A tryptophan on a β-strand of the target, an MliC family protein from an unclassified Pseudoalteromonas, lay against two heavy-chain loops of the starting antibody Fv. All structures and effects on binding described here were computed predictions, plausible but never measured.

Target: MTKGLFLAIPAALILSACNELPKTQEGNAAINYHCDSGAVFSVRIDAESATLTLGLATHTLIGERAASGAKYSNEELTFWGKGDNSILMLNDETWQCQRSD

Starting design: VH: QVQLVQSGAEVKKPGASVKVSCKGSGYTFNDYTIHWVRQAPGQRLEWIGEILPLSGAPRYNQKFKGRVTLTVDISASTAYMELSSLRSEDTAVYYCARAYPFDPNFDIWGQGTLVTVSS VL: DVVMTQSPLSLPVTPGEPASISCRSSQSLVSFEGKNKLNWYLQKPGQSPQLLIYGASNRASGVPDRFSGSGSGTDFTLKISRVEAEDVGVYYCMQSLGQPATFGQGTKVEIK

The predicted pose of the binder on its target:
Amino acid sequence: MTKGLFLAIPAALILSACNELPKTQEGNAAINYHCDSGAVFSVRIDAESATLTLGLATHTLIGERAASGAKYSNEELTFWGKGDNSILMLNDETWQCQRSD
Amino acid sequence: QVQLVQSGAEVKKPGASVKVSCKGSGYTFNDYTIHWVRQAPGQRLEWIGEILPLSGAPRYNQKFKGRVTLTVDISASTAYMELSSLRSEDTAVYYCARAYPFDPNFDIWGQGTLVTVSS
Amino acid sequence: DVVMTQSPLSLPVTPGEPASISCRSSQSLVSFEGKNKLNWYLQKPGQSPQLLIYGASNRASGVPDRFSGSGSGTDFTLKISRVEAEDVGVYYCMQSLGQPATFGQGTKVEIK
């Protein structure tokens, strides 16, 4: 009987995300996006996790498998990006976003 | 077998609407975008728009925005394109195609649906 | 919109000989990450288009190695090293860097 062991998709399952986003800096650089909603956000990707800043809120996201691109989510939102483009899904909204410099 | 199967040919009068279905099978429907492309007789292919089944969020070629509506029924693995206010210039074969999100490399195409608009 | 221009528009070929099709874009198709957003499709008579080449030079699954793509920026070429009878149809280039995605006029390849 397994006792409440709530681990832990192995880190290897989420590493496919690294090659499909803009390579402005490796590992720790924030990537900035502006969206058709008018919102802006930044995301910092660290292989198996991502930190997304939207307004004053910061969200910790966990990598997911995707057929294409890099996909990270938590209970509140999903970030899905490739190259200069991303999609941010939150609540019942979907924002189409482009990288900003 | 990965495939997209479209609804049958339609004949419409100017001013009417048409709704074309595109059912995917043999793959995880939510992992890919569905794109719509048309080809008028003797003309080049023309991109209409795309929809991401996972979110239901469409993107449109601005040429068609206001006349085209893309929707999806995830439970049926089916995408739909509705084109309204039809004109004779809309006579074409309409294709659905799948692609990875962000990469419109249309690797699987439906068989096409001929829509004829004539008075 | 990005304008895609193909040449020639008609290409009669003899089986066993090479063929070459040119595609030019009105602006560079190089993405921020240095990738060429250019695809080639073949539409055989009475069929839907099928993907041959993506990213200017990558063959799609199941495409014979007699097909190759090359080029960068605004100038792209599809080559068939040895044309076979099954290769007849209309070849289209398409750009996917700018929205909307746009296609060339097509090049009709037929056996002479």
């Amino acid at each position: 009987m397994t006792k409440g062991l709530f681990l832990a998709i192995p880190a290897a399952l989420i590493l496919s995300a690294c090659n499909e986003l803009p390579k402005t800096q490796e590992g720790n650089a924030a990537i900035n996006y502006h969206c058709d909603s008018g919102a802006v956000f930044s995301v910092r990707i660290d292989a198996e996790s991502a930190t997304l800043t939207l307004g004053l809120a910061t969200h910790t996201l966990i990598g997911e498998r995707a057929a294409s691109g890099a996909k990270y989510s938590n209970e509140e939102l999903t970030f899905w990006g490739k190259g200069d483009n991303s999609i941010l899904m939150l609540n019942d909204e979907t924002w189409q976003c482009q990288r900003s410099d | 077998q990965v495939q997209l199967v479209q609804s049958g040919a339609e004949v419409k009068k100017p001013g009417a609407s048409v709704k074309v279905s595109c059912k995917g099978s043999g793959y995880t429907f939510n992992d890919y975008t569905i794109h719509w492309v048309r080809q008028a007789p003797g003309q080049r292919l023309e991109w209409i728009g795309e929809i991401l089944p996972l979110s239901g969020a469409p993107r449109y070629n601005q040429k068609f925005k206001g006349r085209v509506t893309l929707t999806v029924d995830i439970s049926a693995s089916t995408a739909y394109m509705e084109l309204s206010s039809l004109r004779s210039e809309d006579t074409a074969v309409y294709y659905c195609a799948r692609a990875y999100p962000f990469d419109p490399n249309f690797d699987i195409w439906g068989q096409g649906t001929l829509v004829t608009v004539s008075s | 919109d990005v304008v895609m221009t193909q040449s020639p528009l008609s290409l009669p070929v003899t089986p066993g000989e090479p063929a070459s099709i040119s595609c030019r874009s009105s602006q560079s198709l190089v993405s921020f990450e240095g990738k060429n957003k250019l695809n080639w499709y073949l539409q055989k008579p009475g069929q839907s288009p099928q993907l041959l080449i993506y990213g200017a030079s990558n063959r799609a699954s199941g495409v014979p190695d007699r097909f190759s793509g090359s080029g960068s920026g605004t100038d792209f070429t599809l080559k068939i090293s040895r044309v076979e009878a099954e290769d007849v149809g209309v070849y289209y280039c398409m750009q996917s860097l700018g929205q909307p995605a746009t296609f060339g006029q097509g090049t009709k390849v037929e056996i002479k």

Binder residues carry H: or L: for the heavy or light chain, and target residues have no prefix. Numbering is sequential along each chain and follows no antibody scheme.

That tryptophan, W80, met H:L52 and H:L54 from CDR-H2 and H:P101 and H:F102 from CDR-H3. Each mutant was made from and compared with the working design, the best so far, which at first was the starting design.

## Mutant 1: H:S55T + H:R59Y

H:S55T + H:R59Y, both in CDR-H2, scored below the starting design. The serine had rested against M89 and T94, and the arginine against Q96. The mutant could not be placed reliably, and neither the added methyl group nor the aromatic ring could be blamed alone.

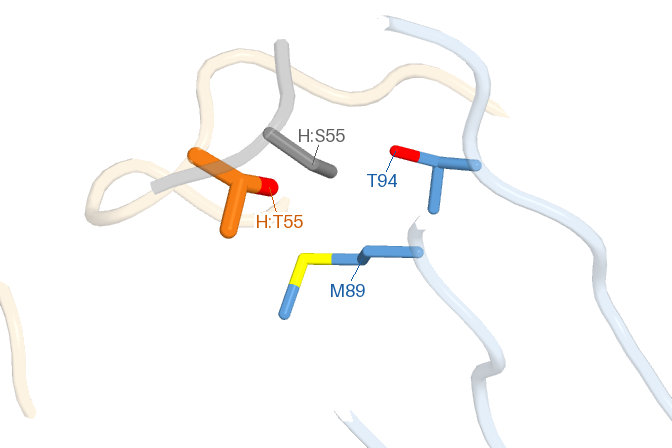
H:S55T beside M89 and T94, with the old side chain gray, the new one orange and target residues blue. Throughout, dashed lines are the polar contacts of just the one model drawn; the text goes by what most predictions agree on, which may be fewer bonds.

## Mutant 2: H:A57V

Computed binding went down with H:A57V. This CDR-H2 alanine had touched T94, where a branched side chain may have been too bulky, though no dependable structure was available to check.

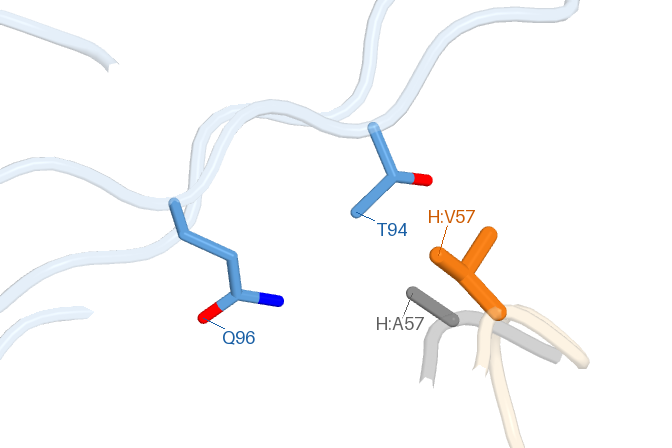
H:A57V with target residues T94 and Q96.

## Mutant 3: H:R59T

H:R59T was predicted to be harmful. The modelled complex was uncertain, but threonine was probably too short to lie against Q96 as arginine had.

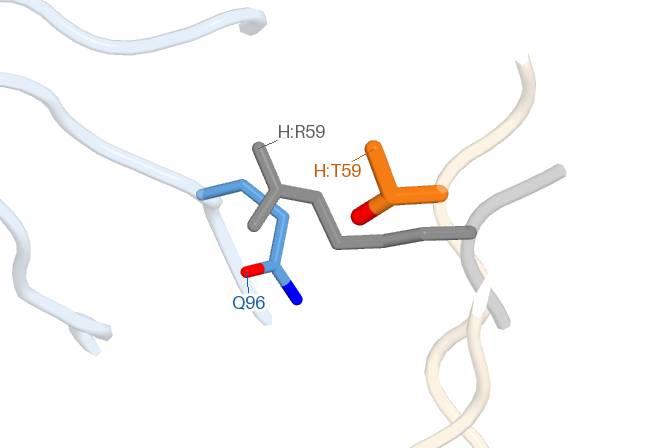
H:R59T next to the target's Q96.

## Mutant 4: H:Y100F + H:D103P

The CDR-H3 pair H:Y100F + H:D103P scored below the working design. The tyrosine had leaned on A67 and S68, while the aspartate had formed a salt bridge with K82. Leaving that lysine without its acidic partner was a plausible cost, but the mutations were not separated and no trustworthy pose emerged.

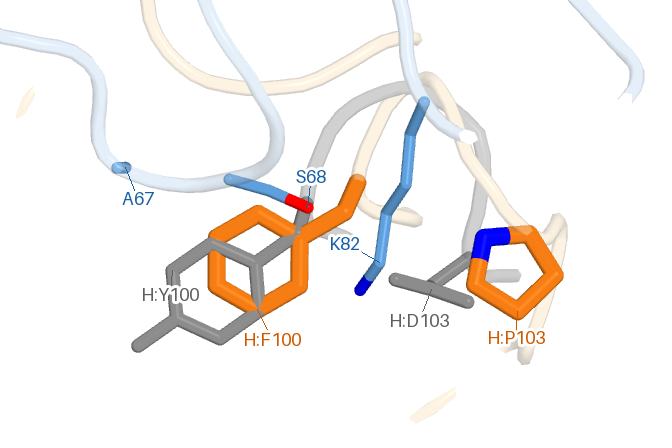
H:Y100F + H:D103P with A67, S68 and K82.

## Mutant 5: H:N105Y

Computed binding went up with H:N105Y, which entered the working design. Neither residue at this CDR-H3 position held a steady contact with the target, so the effect was presumably indirect. H:S55 gained a hydrogen bond to T94, H:Y32 met A67, and H:L52 traded W80 for I87. Meanwhile H:P101 lost its backbone hydrogen bond to S68, and L:F32 left R99.

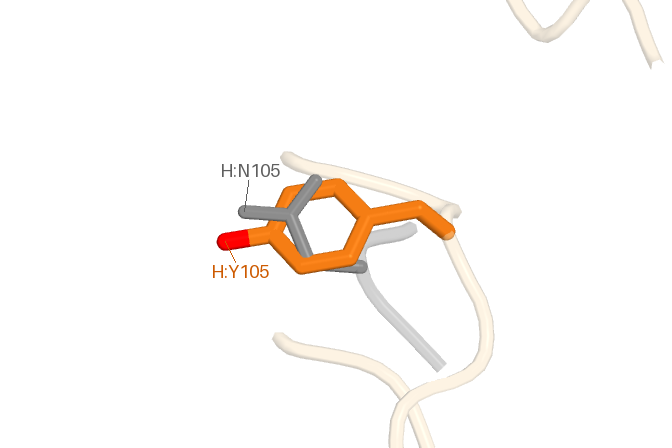
H:N105Y, with no target residue near enough to draw.

## Mutant 6: L:F32S

L:F32S in CDR-L1 scored far above the working design and was kept. The phenylalanine had lain against the target's D84 and D101, with a backbone hydrogen bond to D84. Serine also hydrogen-bonded to D84 but shed the packing. A small hydroxyl side chain likely suited these acidic surroundings better than a hydrophobic ring.

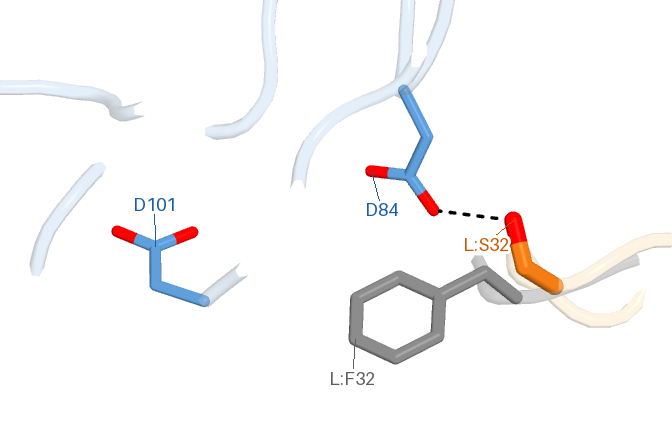
L:F32S beside the target's D84 and D101.

## Mutant 7: H:P101F

H:P101F was predicted to be very harmful. Proline had sat against W80, whereas phenylalanine met I87. H:L52 lost its own contact with I87, and H:S55 lost both its packing and its hydrogen bond with T94. The larger ring may have crowded CDR-H2 aside, and a new salt bridge from H:D31 to K71 did not compensate.

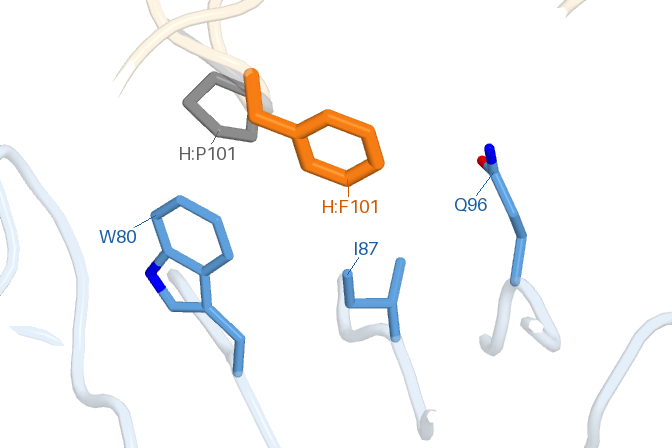
H:P101F among W80, I87 and Q96.

## Mutant 8: H:R59S

With H:R59S, computed binding went down sharply. Serine kept no steady hold on Q96 or any other target residue, the binder shifted, and H:S55 stopped packing against T94. Arginine's reach seemed to help seat this side of CDR-H2.

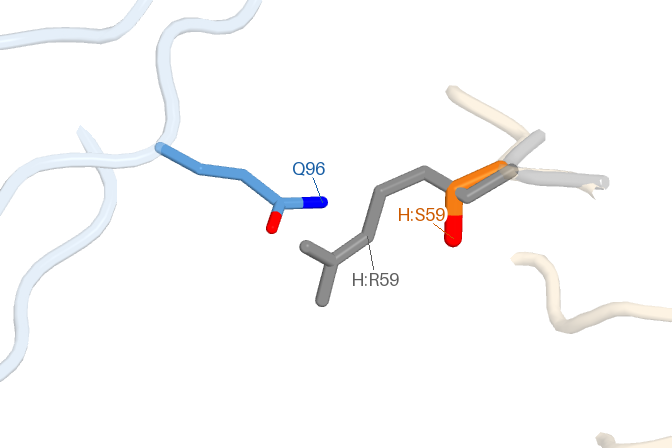
H:R59S with target residue Q96.

## Mutant 9: H:Y32V + H:Y100D

H:Y32V + H:Y100D was predicted to be helpful, and both mutations were carried forward. Both tyrosines had touched A67, and H:Y100 also S68. In a shifted pose, the CDR-H1 valine made no lasting contact, while H:D100 hydrogen-bonded to S68 and took over the K82 salt bridge from H:D103. These polar contacts offered a likely explanation, although neither mutation was tried alone.

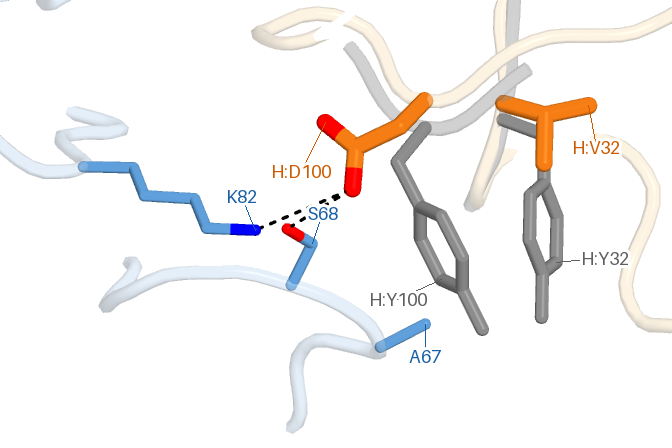
H:Y32V + H:Y100D with A67, S68 and K82.

## Mutant 10: H:T28D + H:F102D

H:T28D + H:F102D scored far below the working design. The CDR-H1 threonine had only grazed R65, but H:F102 had nestled among W80, G81, K82, N85, S86 and I87. Putting a charge in place of that ring was probably costly, though the pair gave no reliable structure and the blame could not be divided.

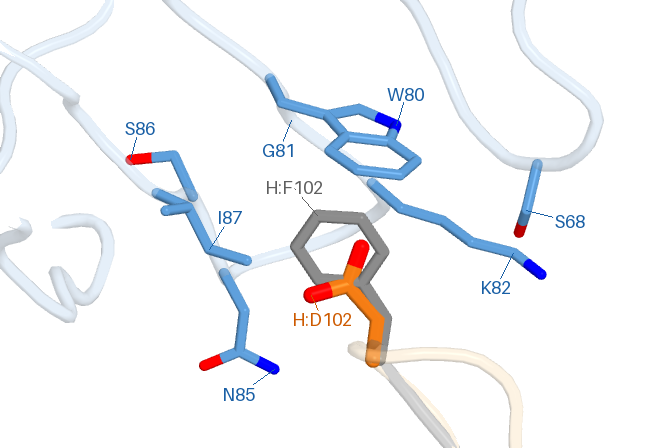
H:F102D laid onto the earlier design's pose, with S68, W80 to K82 and N85 to I87.

## Mutant 11: H:R59Y + L:E33T

Computed binding fell steeply with H:R59Y + L:E33T. The binder moved, though tyrosine still reached Q96. In CDR-L1, threonine stayed against D84 but lacked the glutamate's contact with G83 and its hydrogen bond to the D84 backbone. Any relief from removing a negative charge near D84 was apparently outweighed by one or both mutations.

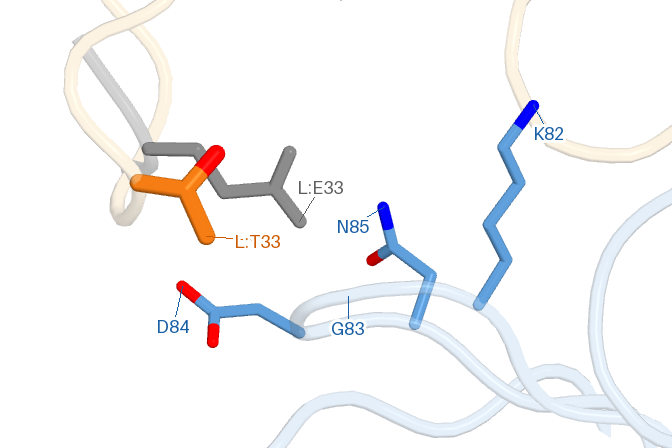
L:E33T beside K82, G83, D84 and N85.

## Mutant 12: H:F102L + L:E33D

H:F102L + L:E33D scored below the working design. Leucine kept the ring's neighbours and added a backbone hydrogen bond to N85, while the shorter acid stayed by D84 but lost G83. As the pose shifted, H:R59 gained a salt bridge with D36 and a hydrogen bond to Q96, and L:S32 a backbone hydrogen bond to D84. The contacts, mostly gains, did not explain the decline.

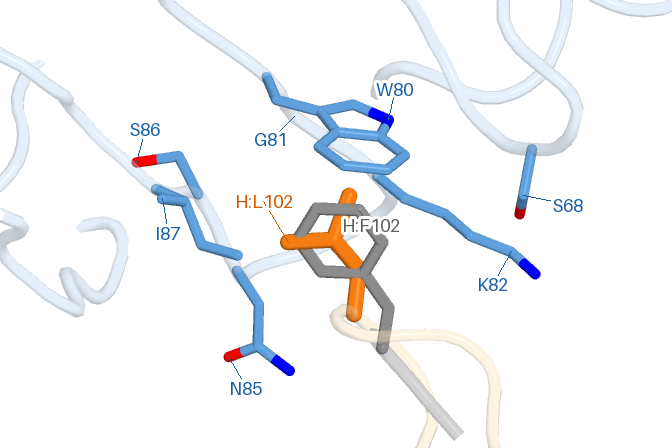
H:F102L with S68, W80 to K82 and N85 to I87.

## Mutant 13: H:F102W

H:F102W was predicted to be strongly harmful. No convincing complex formed in the model, which suggested that the space between W80 and I87 accommodated a phenyl ring but not the larger indole.

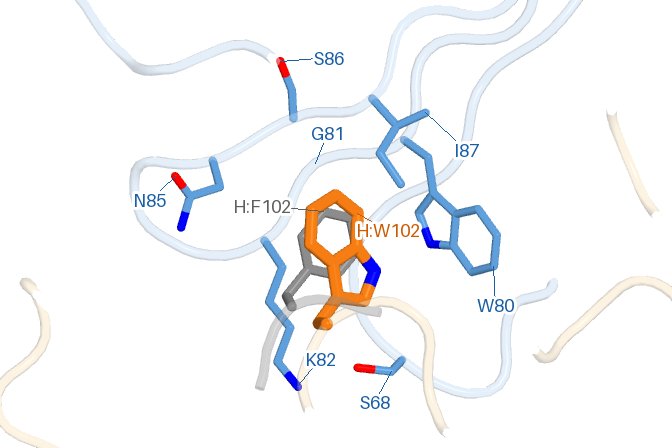
H:F102W amid target residues including W80, K82 and I87.

## Mutant 14: H:D100S

H:D100S sent computed binding far down. Aspartate had linked S68 and K82, and serine, shorter and neutral, could not supply the salt bridge. The mutant's placement was uncertain, but the result supported a role for the carboxylate in this design.

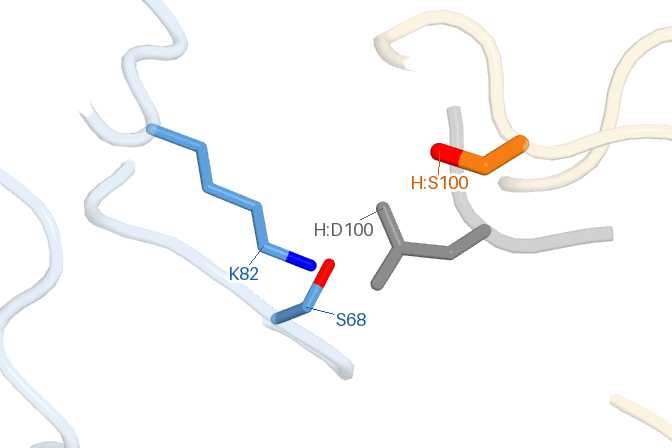
H:D100S beside S68 and K82.

## Mutant 15: H:D31F + H:P101F

H:D31F + H:P101F scored far below the working design. It removed a CDR-H1 aspartate that had paired with R65 and touched A67, along with the proline on W80, and yielded no credible pose. Since H:P101F alone had already fared very poorly, the share due to H:D31F remained unknown.

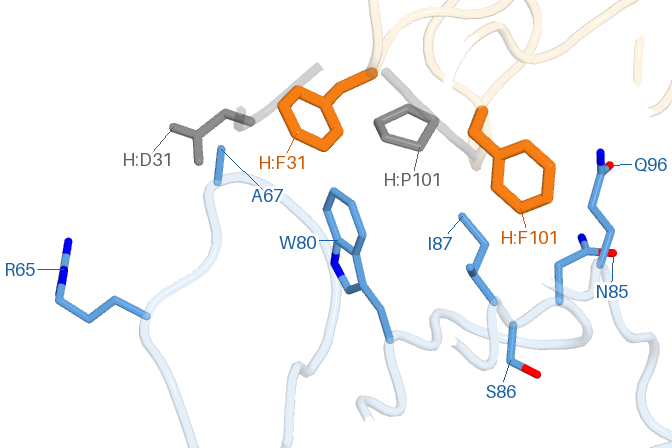
H:D31F + H:P101F with target residues including R65, A67, W80 and I87.

## Mutant 16: H:D31E

Computed binding dropped a long way with H:D31E. Glutamate kept the charge and the contact with A67, but the R65 salt bridge disappeared and the binder shifted. The extra methylene may have put the carboxylate out of register with the arginine.

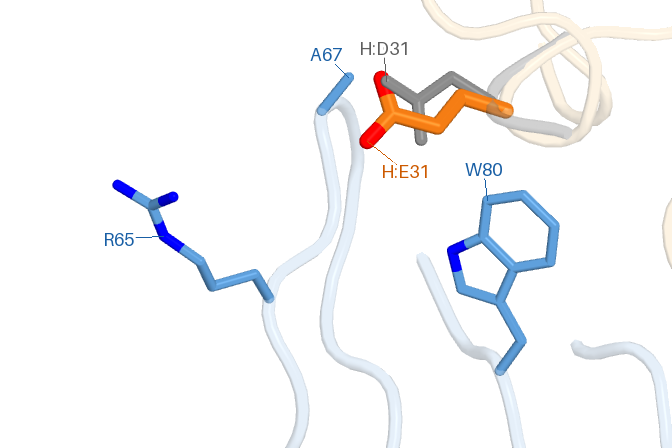
H:D31E with R65, A67 and W80.

## The final design and the target's preferences

The best design was mutant 9, which carried H:Y32V + H:Y100D + H:N105Y + L:F32S. It scored far above the starting design, and its interface was predicted with confidence.

Final design: VH: QVQLVQSGAEVKKPGASVKVSCKGSGYTFNDVTIHWVRQAPGQRLEWIGEILPLSGAPRYNQKFKGRVTLTVDISASTAYMELSSLRSEDTAVYYCARADPFDPYFDIWGQGTLVTVSS VL: DVVMTQSPLSLPVTPGEPASISCRSSQSLVSSEGKNKLNWYLQKPGQSPQLLIYGASNRASGVPDRFSGSGSGTDFTLKISRVEAEDVGVYYCMQSLGQPATFGQGTKVEIK

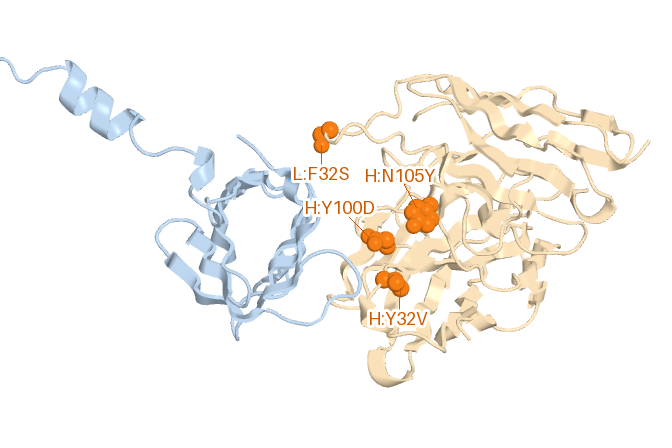
The whole final complex, with the target pale blue, the binder pale orange and side chains that differ from the start as orange spheres.

At the centre, the predictions favored closely fitted hydrophobic side chains: proline at H:101 on W80 and phenylalanine at H:102 between W80 and I87, supported by the unvaried H:L52 and H:L54. Along the strands, they favored small residues at H:55 and H:57 by T94, though H:55 was changed only in a pair, and arginine at H:59 against Q96.

Around this core, they favored aspartate at H:31 for R65, aspartate at H:100 for S68 and K82, and serine at L:32 for D84 and Q98. Glutamate at L:33 reached the D84 backbone despite the like charge, but was also tested only in pairs. Tyrosine at H:105 was preferred without any steady target contact.

The predictions argued against added bulk at H:57, H:101 or H:102, short side chains at H:59, and phenylalanine beside the acidic loop. They also disfavored leaving R65 or K82 without an acidic partner, even through a change as mild as aspartate to glutamate.